Researcher: The target is a luciferase-like domain-containing protein from Actinomycetes, possibly a single domain of it: MFVFRGHWAHAHDVEQDHFMALAAMYVEAEPRYRQVAWLRDWQAFWLDATGAQGNGCSDLRADEYLLDDARVAEFRAFLRDYEAWCTAVGPALDLAVGIGPDKLVAFTRKVDAVLVGDTSHPAVNASTP

The starting binder is an antibody Fv: VH: QVQLQESGPGLVKPSETLSLTCTVSGFSISEYNLHWVRQAPGKGLEWLGVIRDNGSTYYNTPFTSRLTISVDTSKNQFSLKLSSVTAADTAVYYCARRSVFIVDHWGQGTLVTVSS VL: EIVLTQSPDFQSVTPKEKVTITCRASQSIFNLLHWYQQKPDQSPKLLIKHAKSLMSGIPSRFSGSGSGTDFTLTINSLEAEDAATYYCQQVMQVRLTFGQGTKLEIK

The two are predicted to dock like this:
Amino acid sequence: MFVFRGHWAHAHDVEQDHFMALAAMYVEAEPRYRQVAWLRDWQAFWLDATGAQGNGCSDLRADEYLLDDARVAEFRAFLRDYEAWCTAVGPALDLAVGIGPDKLVAFTRKVDAVLVGDTSHPAVNASTP
Amino acid sequence: QVQLQESGPGLVKPSETLSLTCTVSGFSISEYNLHWVRQAPGKGLEWLGVIRDNGSTYYNTPFTSRLTISVDTSKNQFSLKLSSVTAADTAVYYCARRSVFIVDHWGQGTLVTVSS
Amino acid sequence: EIVLTQSPDFQSVTPKEKVTITCRASQSIFNLLHWYQQKPDQSPKLLIKHAKSLMSGIPSRFSGSGSGTDFTLTINSLEAEDAATYYCQQVMQVRLTFGQGTKLEIK
Repeated sequence: MFVFRGHWAHAHDVEQDHFMALAAMYVEAEPRYRQVAWLRDWQAFWLDATGAQGNGCSDLRADEYLLDDARVAEFRAFLRDYEAWCTAVGPALDLAVGIGPDKLVAFTRKVDAVLVGDTSHPAVNASTP
Repeated sequence: QVQLQESGPGLVKPSETLSLTCTVSGFSISEYNLHWVRQAPGKGLEWLGVIRDNGSTYYNTPFTSRLTISVDTSKNQFSLKLSSVTAADTAVYYCARRSVFIVDHWGQGTLVTVSS
Repeated sequence: EIVLTQSPDFQSVTPKEKVTITCRASQSIFNLLHWYQQKPDQSPKLLIKHAKSLMSGIPSRFSGSGSGTDFTLTINSLEAEDAATYYCQQVMQVRLTFGQGTKLEIK
């Protein structure tokens, strides 16, 4: 489950593991984001959590890291750049890890919709049922 | 409670087919890449091959003519068949699960001896 | 195919000394390298993931460093129970590749 500011979407453990592993790699590879201290802190959590799960949905802990609107805006820019990177390297990634770029892009767009509380997105829910 | 467990005959005669099954629990085999790795006595780890979540298989080059990896989703099992075995195929055989960039769970391993 | 070359193949070491094991990849694998410890008659045990991240329950005397092609596993103060064979593994490709192993023994 991905949760932020009272909005959430269902996320399978595999989807969250894919994001955490690849986003962490992208933070390390991209000088623009490698220098962002709060994102490096979140990246450290992603690396610690990756591949450890047999216990159901992982929580990305967005509320613990995205503490203000400036960070939200910067992370949304990160997601756009990450999506472009996944598309550019997608065939090699699909061969290596069995994840097509379409699945990666679909997940990043679901995350972005939760970040802005877009309840018109079919996967996004409000905090109360 | 993710578990992988290898099973099969511990002794196989030369020229016959080595057949092993990995039974898994705590996850769906259709969601992960599933690997076979072996280790001859006193030797290093040798990757044999993988069956991916989409059903495609990749085999290590020396084994491409002898190795078959298959899945039975109804039994939550995947299998190894290695044909035309010799004494060089004596090893501990491991099944393993891969999640993206980590091989996060291994079976206990099973020793297979190829001997007449 | 990505080849991993470990050094040394074998090392006899005195307890409480620092041990350094290297792994060199034939092409860049970023941080996609893991270190395993294997004791006799046991399955490989994951020590360090993503070159540097220590697995839960692994003593802090173990550390990993490096990225790209050159990686190092360090044991800062060797304990007797650290006698084992150590393998590096790449996970950049569908194919998994292991280093040839480094056997550590206690003098």

How does it sit?

Modeller: The structures and effects on binding all come from computation, not experiment. HC and LC mark the binder's heavy and light chains, each numbered sequentially; unmarked residues are the target's. HC Val100 and HC Phe101 cover a largely hydrophobic patch around Ala21, Leu22, Met25 and Val97. HC Arg52 forms a salt bridge with Asp94, while LC Lys49 hydrogen-bonds to the backbone around Asp48.

Researcher: What about HC Glu31→Tyr + LC Ser53→Glu? The glutamate grazes His12 and Val14, the serine Leu47.

Modeller: The calculation strongly disfavors this mutant. No reliable pose emerges, so contacts cannot explain why.

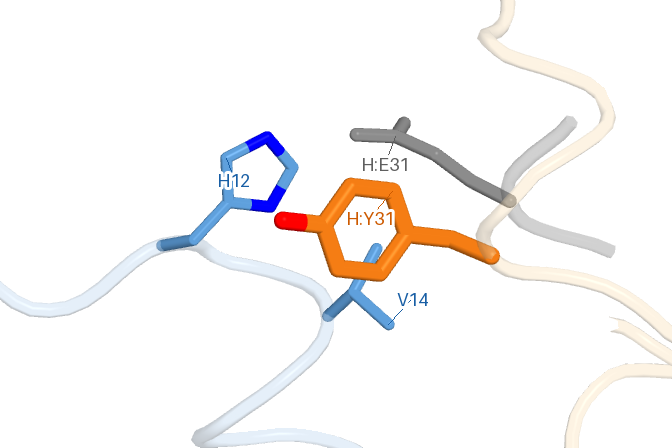
HC Glu31→Tyr beside His12 and Val14, with the old side chain gray, the new orange and target residues blue. Only one of the repeated predictions is pictured each time, with dashes for its possible hydrogen bonds; a bond that most other predictions lack is treated as absent in the text.

Researcher: And LC Asn31→Ser + LC Gln93→Gly, where the originals just brush Leu47 and Ala96, respectively?

Modeller: The modelled interface improves, making this the incumbent. LC Ser31 hydrogen-bonds to Glu28 through both backbone and side chain, and LC Phe30 gains Glu28 and Ala29. LC Gly93 stays marginal. The small hydroxyl probably suits the carboxylate, though neither substitution is isolated.

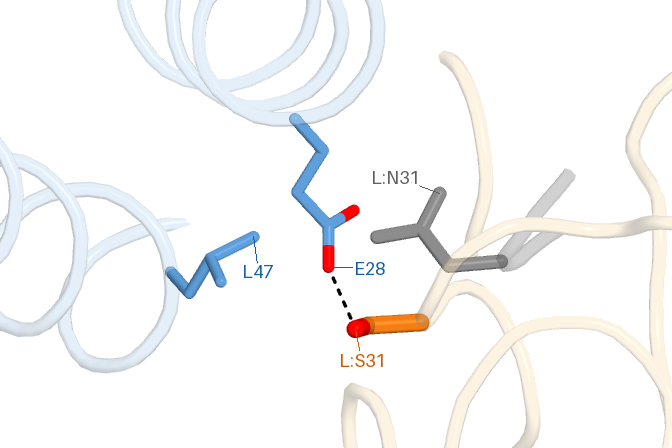
LC Asn31→Ser with Glu28 and Leu47.

Researcher: Take HC Asp53→Asn + HC Asp104→Thr + LC Ser53→His. In order, the old residues skim Gly98, rest against Gly51 and skim Asp48.

Modeller: The set is computed to be favorable and carries forward. HC Asn53 bonds to the Gly98 backbone, HC Thr104 keeps Gly51, and LC His53 lies across Ala44, Leu47 and Asp48. Hydrogen bonds to Gly54 and Asn55 appear elsewhere. Fuller contact at loosely engaged positions may explain the gain.

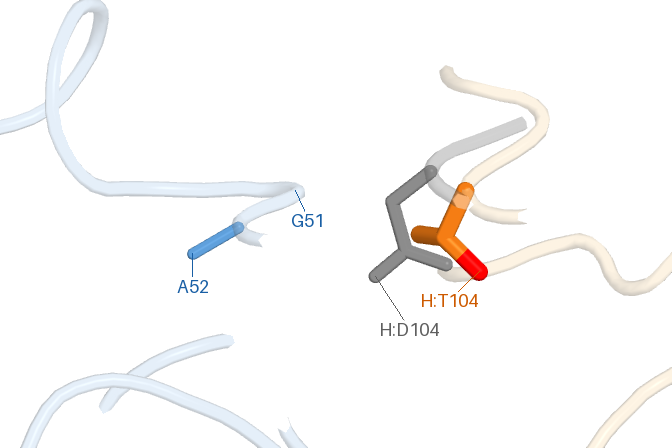
HC Asp104→Thr with Gly51 and Ala52.

Researcher: How does HC Val100→Ala + HC Phe101→Trp + LC Phe30→Asp fare? The HC pair covers His18, Ala21, Leu22, Met25 and Ile99; LC Phe30 covers Met25, Glu28 and Ala29.

Modeller: It is far inferior by the score. The pose shifts, and although tryptophan retains the patch, alanine hardly reaches it and aspartate has no stable contact. Lost hydrophobic coverage, plus a negative charge near Glu28, are plausible causes.

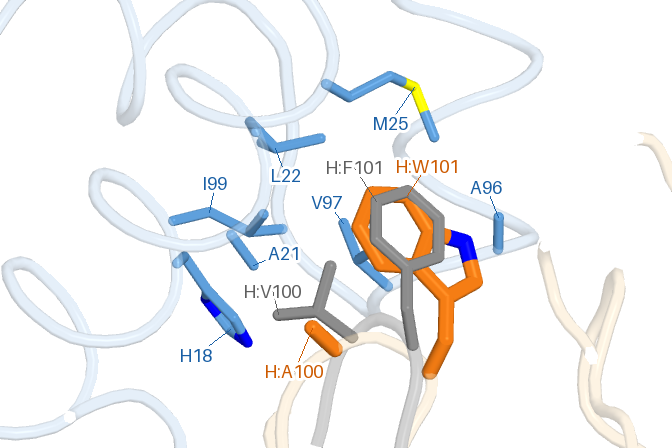
HC Val100→Ala + HC Phe101→Trp with His18, Ala21, Leu22, Met25 and Val97.

Researcher: LC His50 contacts Leu47 and Thr50 and bonds to the Leu47 backbone; LC Gly93 grazes Ala96. What of LC His50→Trp + LC Gly93→Asp?

Modeller: The modelled interface deteriorates sharply. Tryptophan still meets Leu47 but loses the hydrogen bond and Thr50, while aspartate adds no contact. The larger ring probably cannot reproduce histidine's bonding geometry.

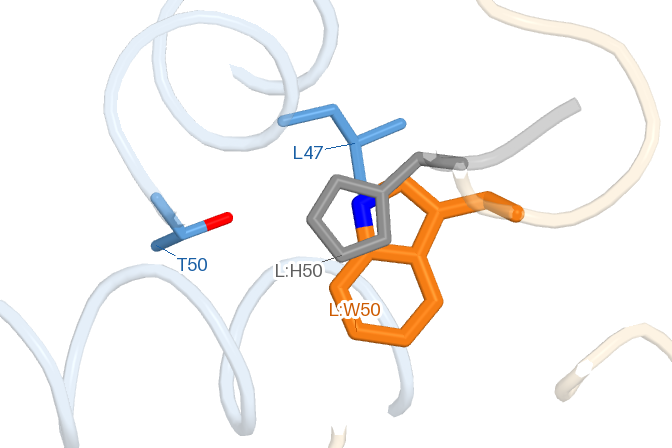
LC His50→Trp with Leu47 and Thr50.

Researcher: And LC His53→Tyr + LC Val94→Tyr? Histidine spans Ala44, Leu47 and Asp48, and valine meets Ala96.

Modeller: Predicted binding is essentially unchanged, so the incumbent stays. Each tyrosine keeps its predecessor's partners, suggesting room for larger side chains without much reward.

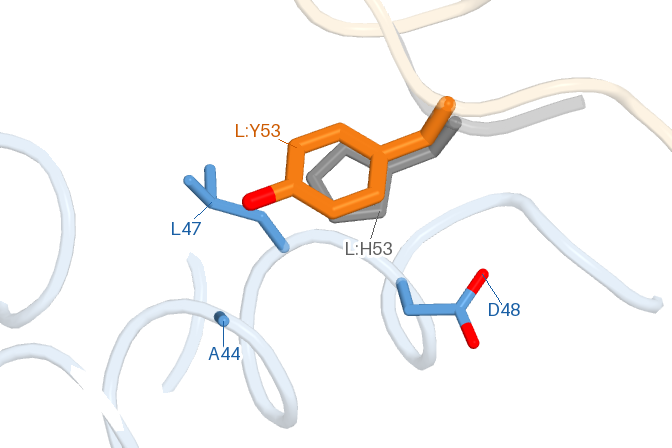
LC His53→Tyr with Ala44, Leu47 and Asp48.

Researcher: Consider HC Asn33→Phe + HC Phe101→Val. Asparagine bonds to the Val97 backbone; phenylalanine covers Ala21, Leu22 and Met25.

Modeller: This is predicted to impair binding severely. In a shifted pose, HC Phe33 finds no lasting partner, HC Val101 reaches only Val97, and HC Arg52 loses Asp94. Removing a backbone bond and an aromatic anchor together likely unseats the binder.

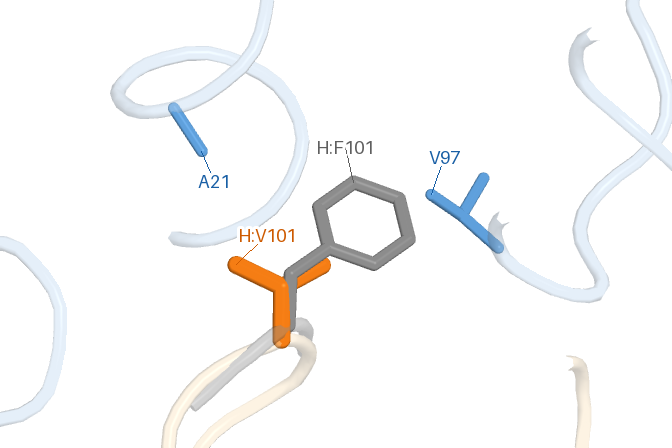
HC Phe101→Val with Ala21 and Val97, the old binder laid onto the new pose.

Researcher: What happens with HC Tyr32→Leu + HC Arg98→Gly? Tyrosine hydrogen-bonds to Asn55, and arginine brushes Ala96 and Val97.

Modeller: The mutant is computed to be highly unfavorable. Its placement is uncertain, so any reason is conjecture, but leucine lacks the hydroxyl and glycine may loosen the third HC binding loop.

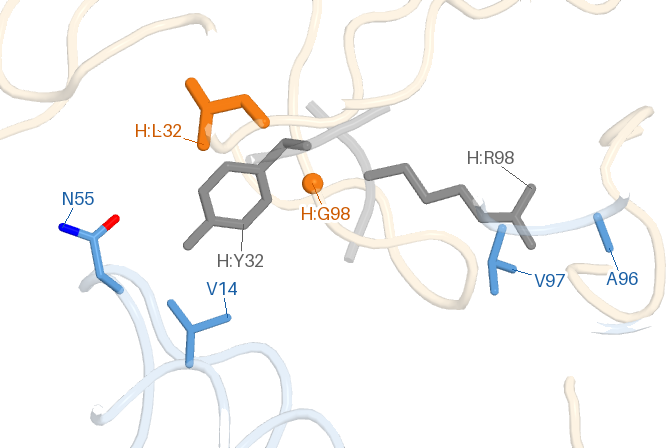
HC Tyr32→Leu + HC Arg98→Gly laid onto the earlier pose, with Val14, Asn55, Ala96 and Val97.

Researcher: And HC Arg52→Trp + HC Val100→Phe + LC Ser31→Tyr? Arginine bonds to Asp94 and Leu95, valine sits among His18, Ala21, Leu22 and Ile99, and serine bonds to Glu28.

Modeller: By the score, it is much inferior. All the rings find contacts: tryptophan at Ala96 and Val97, phenylalanine on valine's patch, and tyrosine around Met25, bonding to its backbone. Apparently these cannot repay the lost Asp94 salt bridge and Glu28 hydrogen bonds.

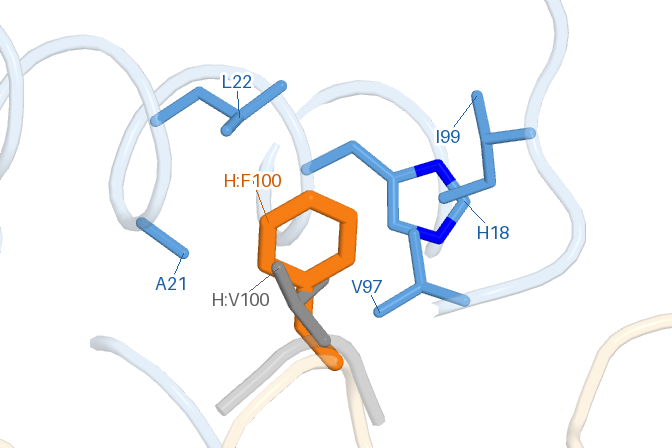
HC Val100→Phe with His18, Ala21, Leu22, Val97 and Ile99.

Researcher: What about HC Glu31→His + LC His50→Leu? The glutamate has no consistent partner; the histidine engages Leu47 and Thr50.

Modeller: It is heavily disfavored by the calculation. HC His31 gains His12 and Val14, but LC Leu50 scarcely reaches Leu47. Leucine's side chain cannot hydrogen-bond, which again suggests that the bond to Leu47 matters.

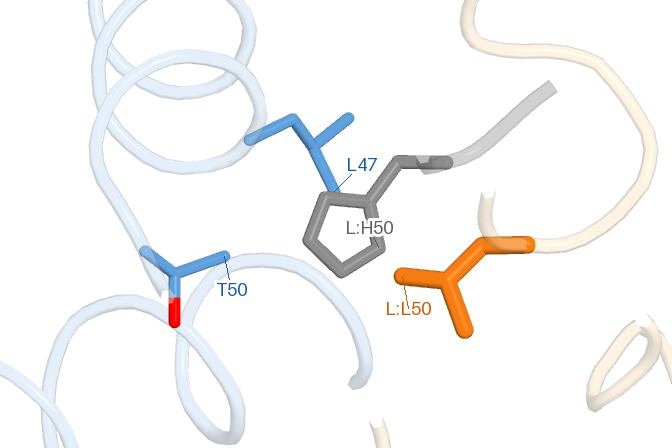
LC His50→Leu with Leu47 and Thr50.

Researcher: Take HC Thr104→Asp + LC Leu32→Phe. Threonine rests against Gly51, and leucine grazes Met25.

Modeller: The pair is predicted to improve binding and joins the incumbent. LC Phe32 spans Met25 and Leu47, while the restored aspartate keeps Gly51. HC Arg98 gains a bond to the Ala96 backbone, although bonds to Gly54 and Asn55 go. The ring plausibly fills a hydrophobic gap; the preference at HC position 104 remains unresolved, since both directions accompany gains.

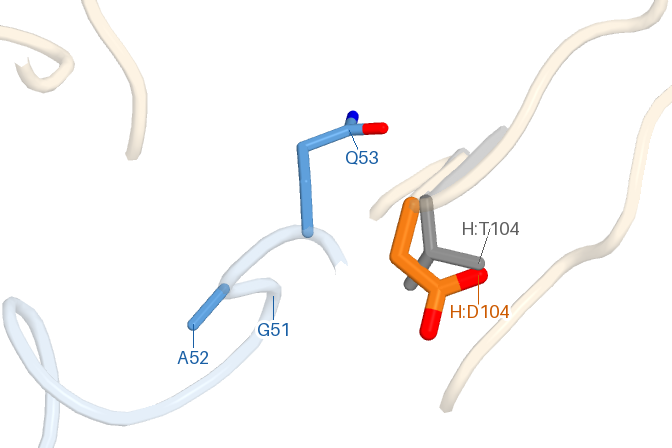
HC Thr104→Asp with Gly51, Ala52 and Gln53.

Researcher: How about HC Tyr32→Phe + LC Ser31→Met + LC His50→Leu? Tyrosine now contacts Val14, while serine and histidine bond to Glu28 and Leu47, respectively.

Modeller: The modelled interface deteriorates greatly. Phenylalanine loses Val14, methionine lies against Ala24 and Glu28, and leucine against Leu47. Trading hydrogen bonds for nonpolar contact seems costly here.

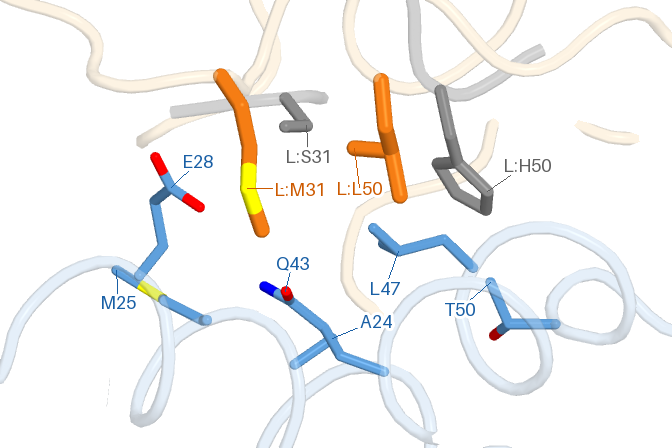
LC Ser31→Met + LC His50→Leu with Ala24, Met25, Glu28, Leu47 and Thr50.

Researcher: And HC Ser99→Thr + LC Gly93→Ser, where serine skims Asp17 and glycine Ala96?

Modeller: That is computed to be very unfavorable. Threonine stays marginal and LC Ser93 makes no lasting contact, which explains little. The effect may be indirect, as HC Arg98 loses its Ala96 bond and the LC Ser31 backbone its Glu28 bond.

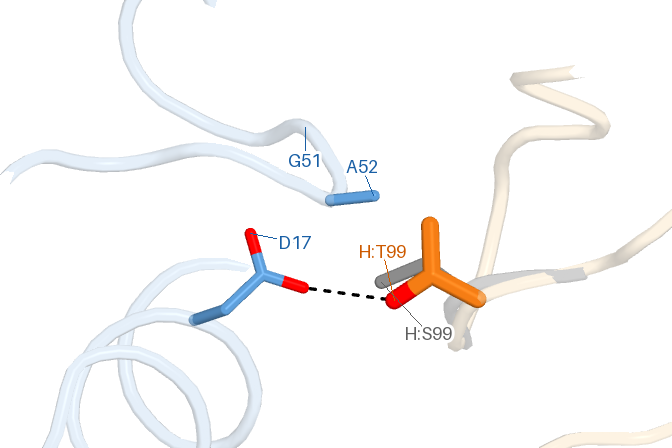
HC Ser99→Thr with Asp17, Gly51 and Ala52.

Researcher: What of HC Arg98→Lys + HC Ile102→Val + LC Gly93→Pro? Arginine bonds to Ala96 and contacts Val97, isoleucine meets Gly51, and glycine brushes Ala96.

Modeller: The calculation disfavors it. Lysine preserves the bond but loses Val97, valine loses Gly51, and proline settles against Ala96. The smaller HC side chains may surrender more than proline adds.

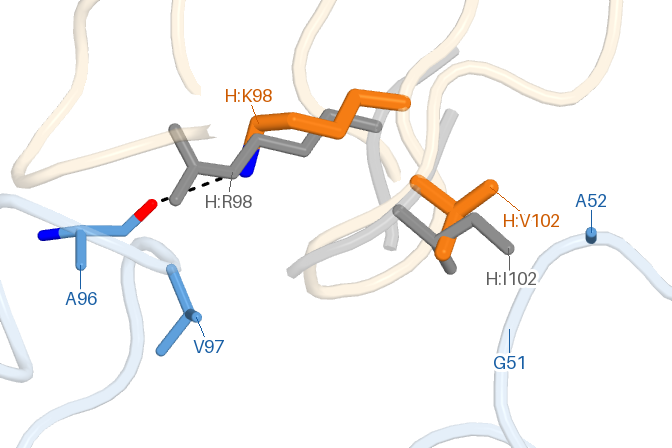
HC Arg98→Lys + HC Ile102→Val with Gly51, Ala52, Ala96 and Val97.

Researcher: Which design ranks highest overall?

Modeller: The one carrying HC Asp53→Asn + LC Asn31→Ser + LC Leu32→Phe + LC Ser53→His + LC Gln93→Gly. It is far superior to the start by the score, with a confidently predicted interface.

Its sequence is: VH: QVQLQESGPGLVKPSETLSLTCTVSGFSISEYNLHWVRQAPGKGLEWLGVIRNNGSTYYNTPFTSRLTISVDTSKNQFSLKLSSVTAADTAVYYCARRSVFIVDHWGQGTLVTVSS VL: EIVLTQSPDFQSVTPKEKVTITCRASQSIFSFLHWYQQKPDQSPKLLIKHAKHLMSGIPSRFSGSGSGTDFTLTINSLEAEDAATYYCQQVMGVRLTFGQGTKLEIK

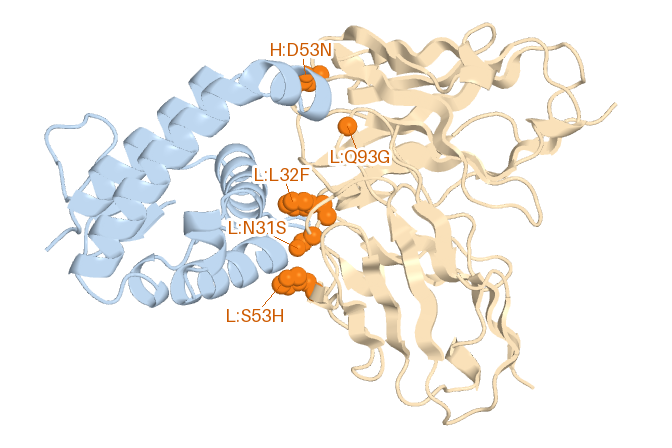
The whole final complex, target pale blue and binder pale orange, with side chains that differ from the start as orange spheres.

Researcher: So what does this target want?

Modeller: The predictions favor hydrophobic coverage of the helix bearing Leu22 and Met25, using valine at HC 100 and phenylalanines at HC 101, LC 30 and LC 32. Around that, they favor well-placed hydrogen bonds: LC Ser31 to Glu28, LC Lys49 and LC His50 to the backbone from Leu47 to Thr50, and HC Arg52, HC Asn53 and HC Arg98 to the backbone from Asp94 to Gly98. Histidine or tyrosine suits LC 53, and glycine looks safest at LC 93.

Because the substitutions come in groups, these individual preferences are inferences. Still, the predictions argue against shrinking the hydrophobic anchors, putting an acid at LC 30, or replacing the hydrogen-bonding residues with bulky or nonpolar ones.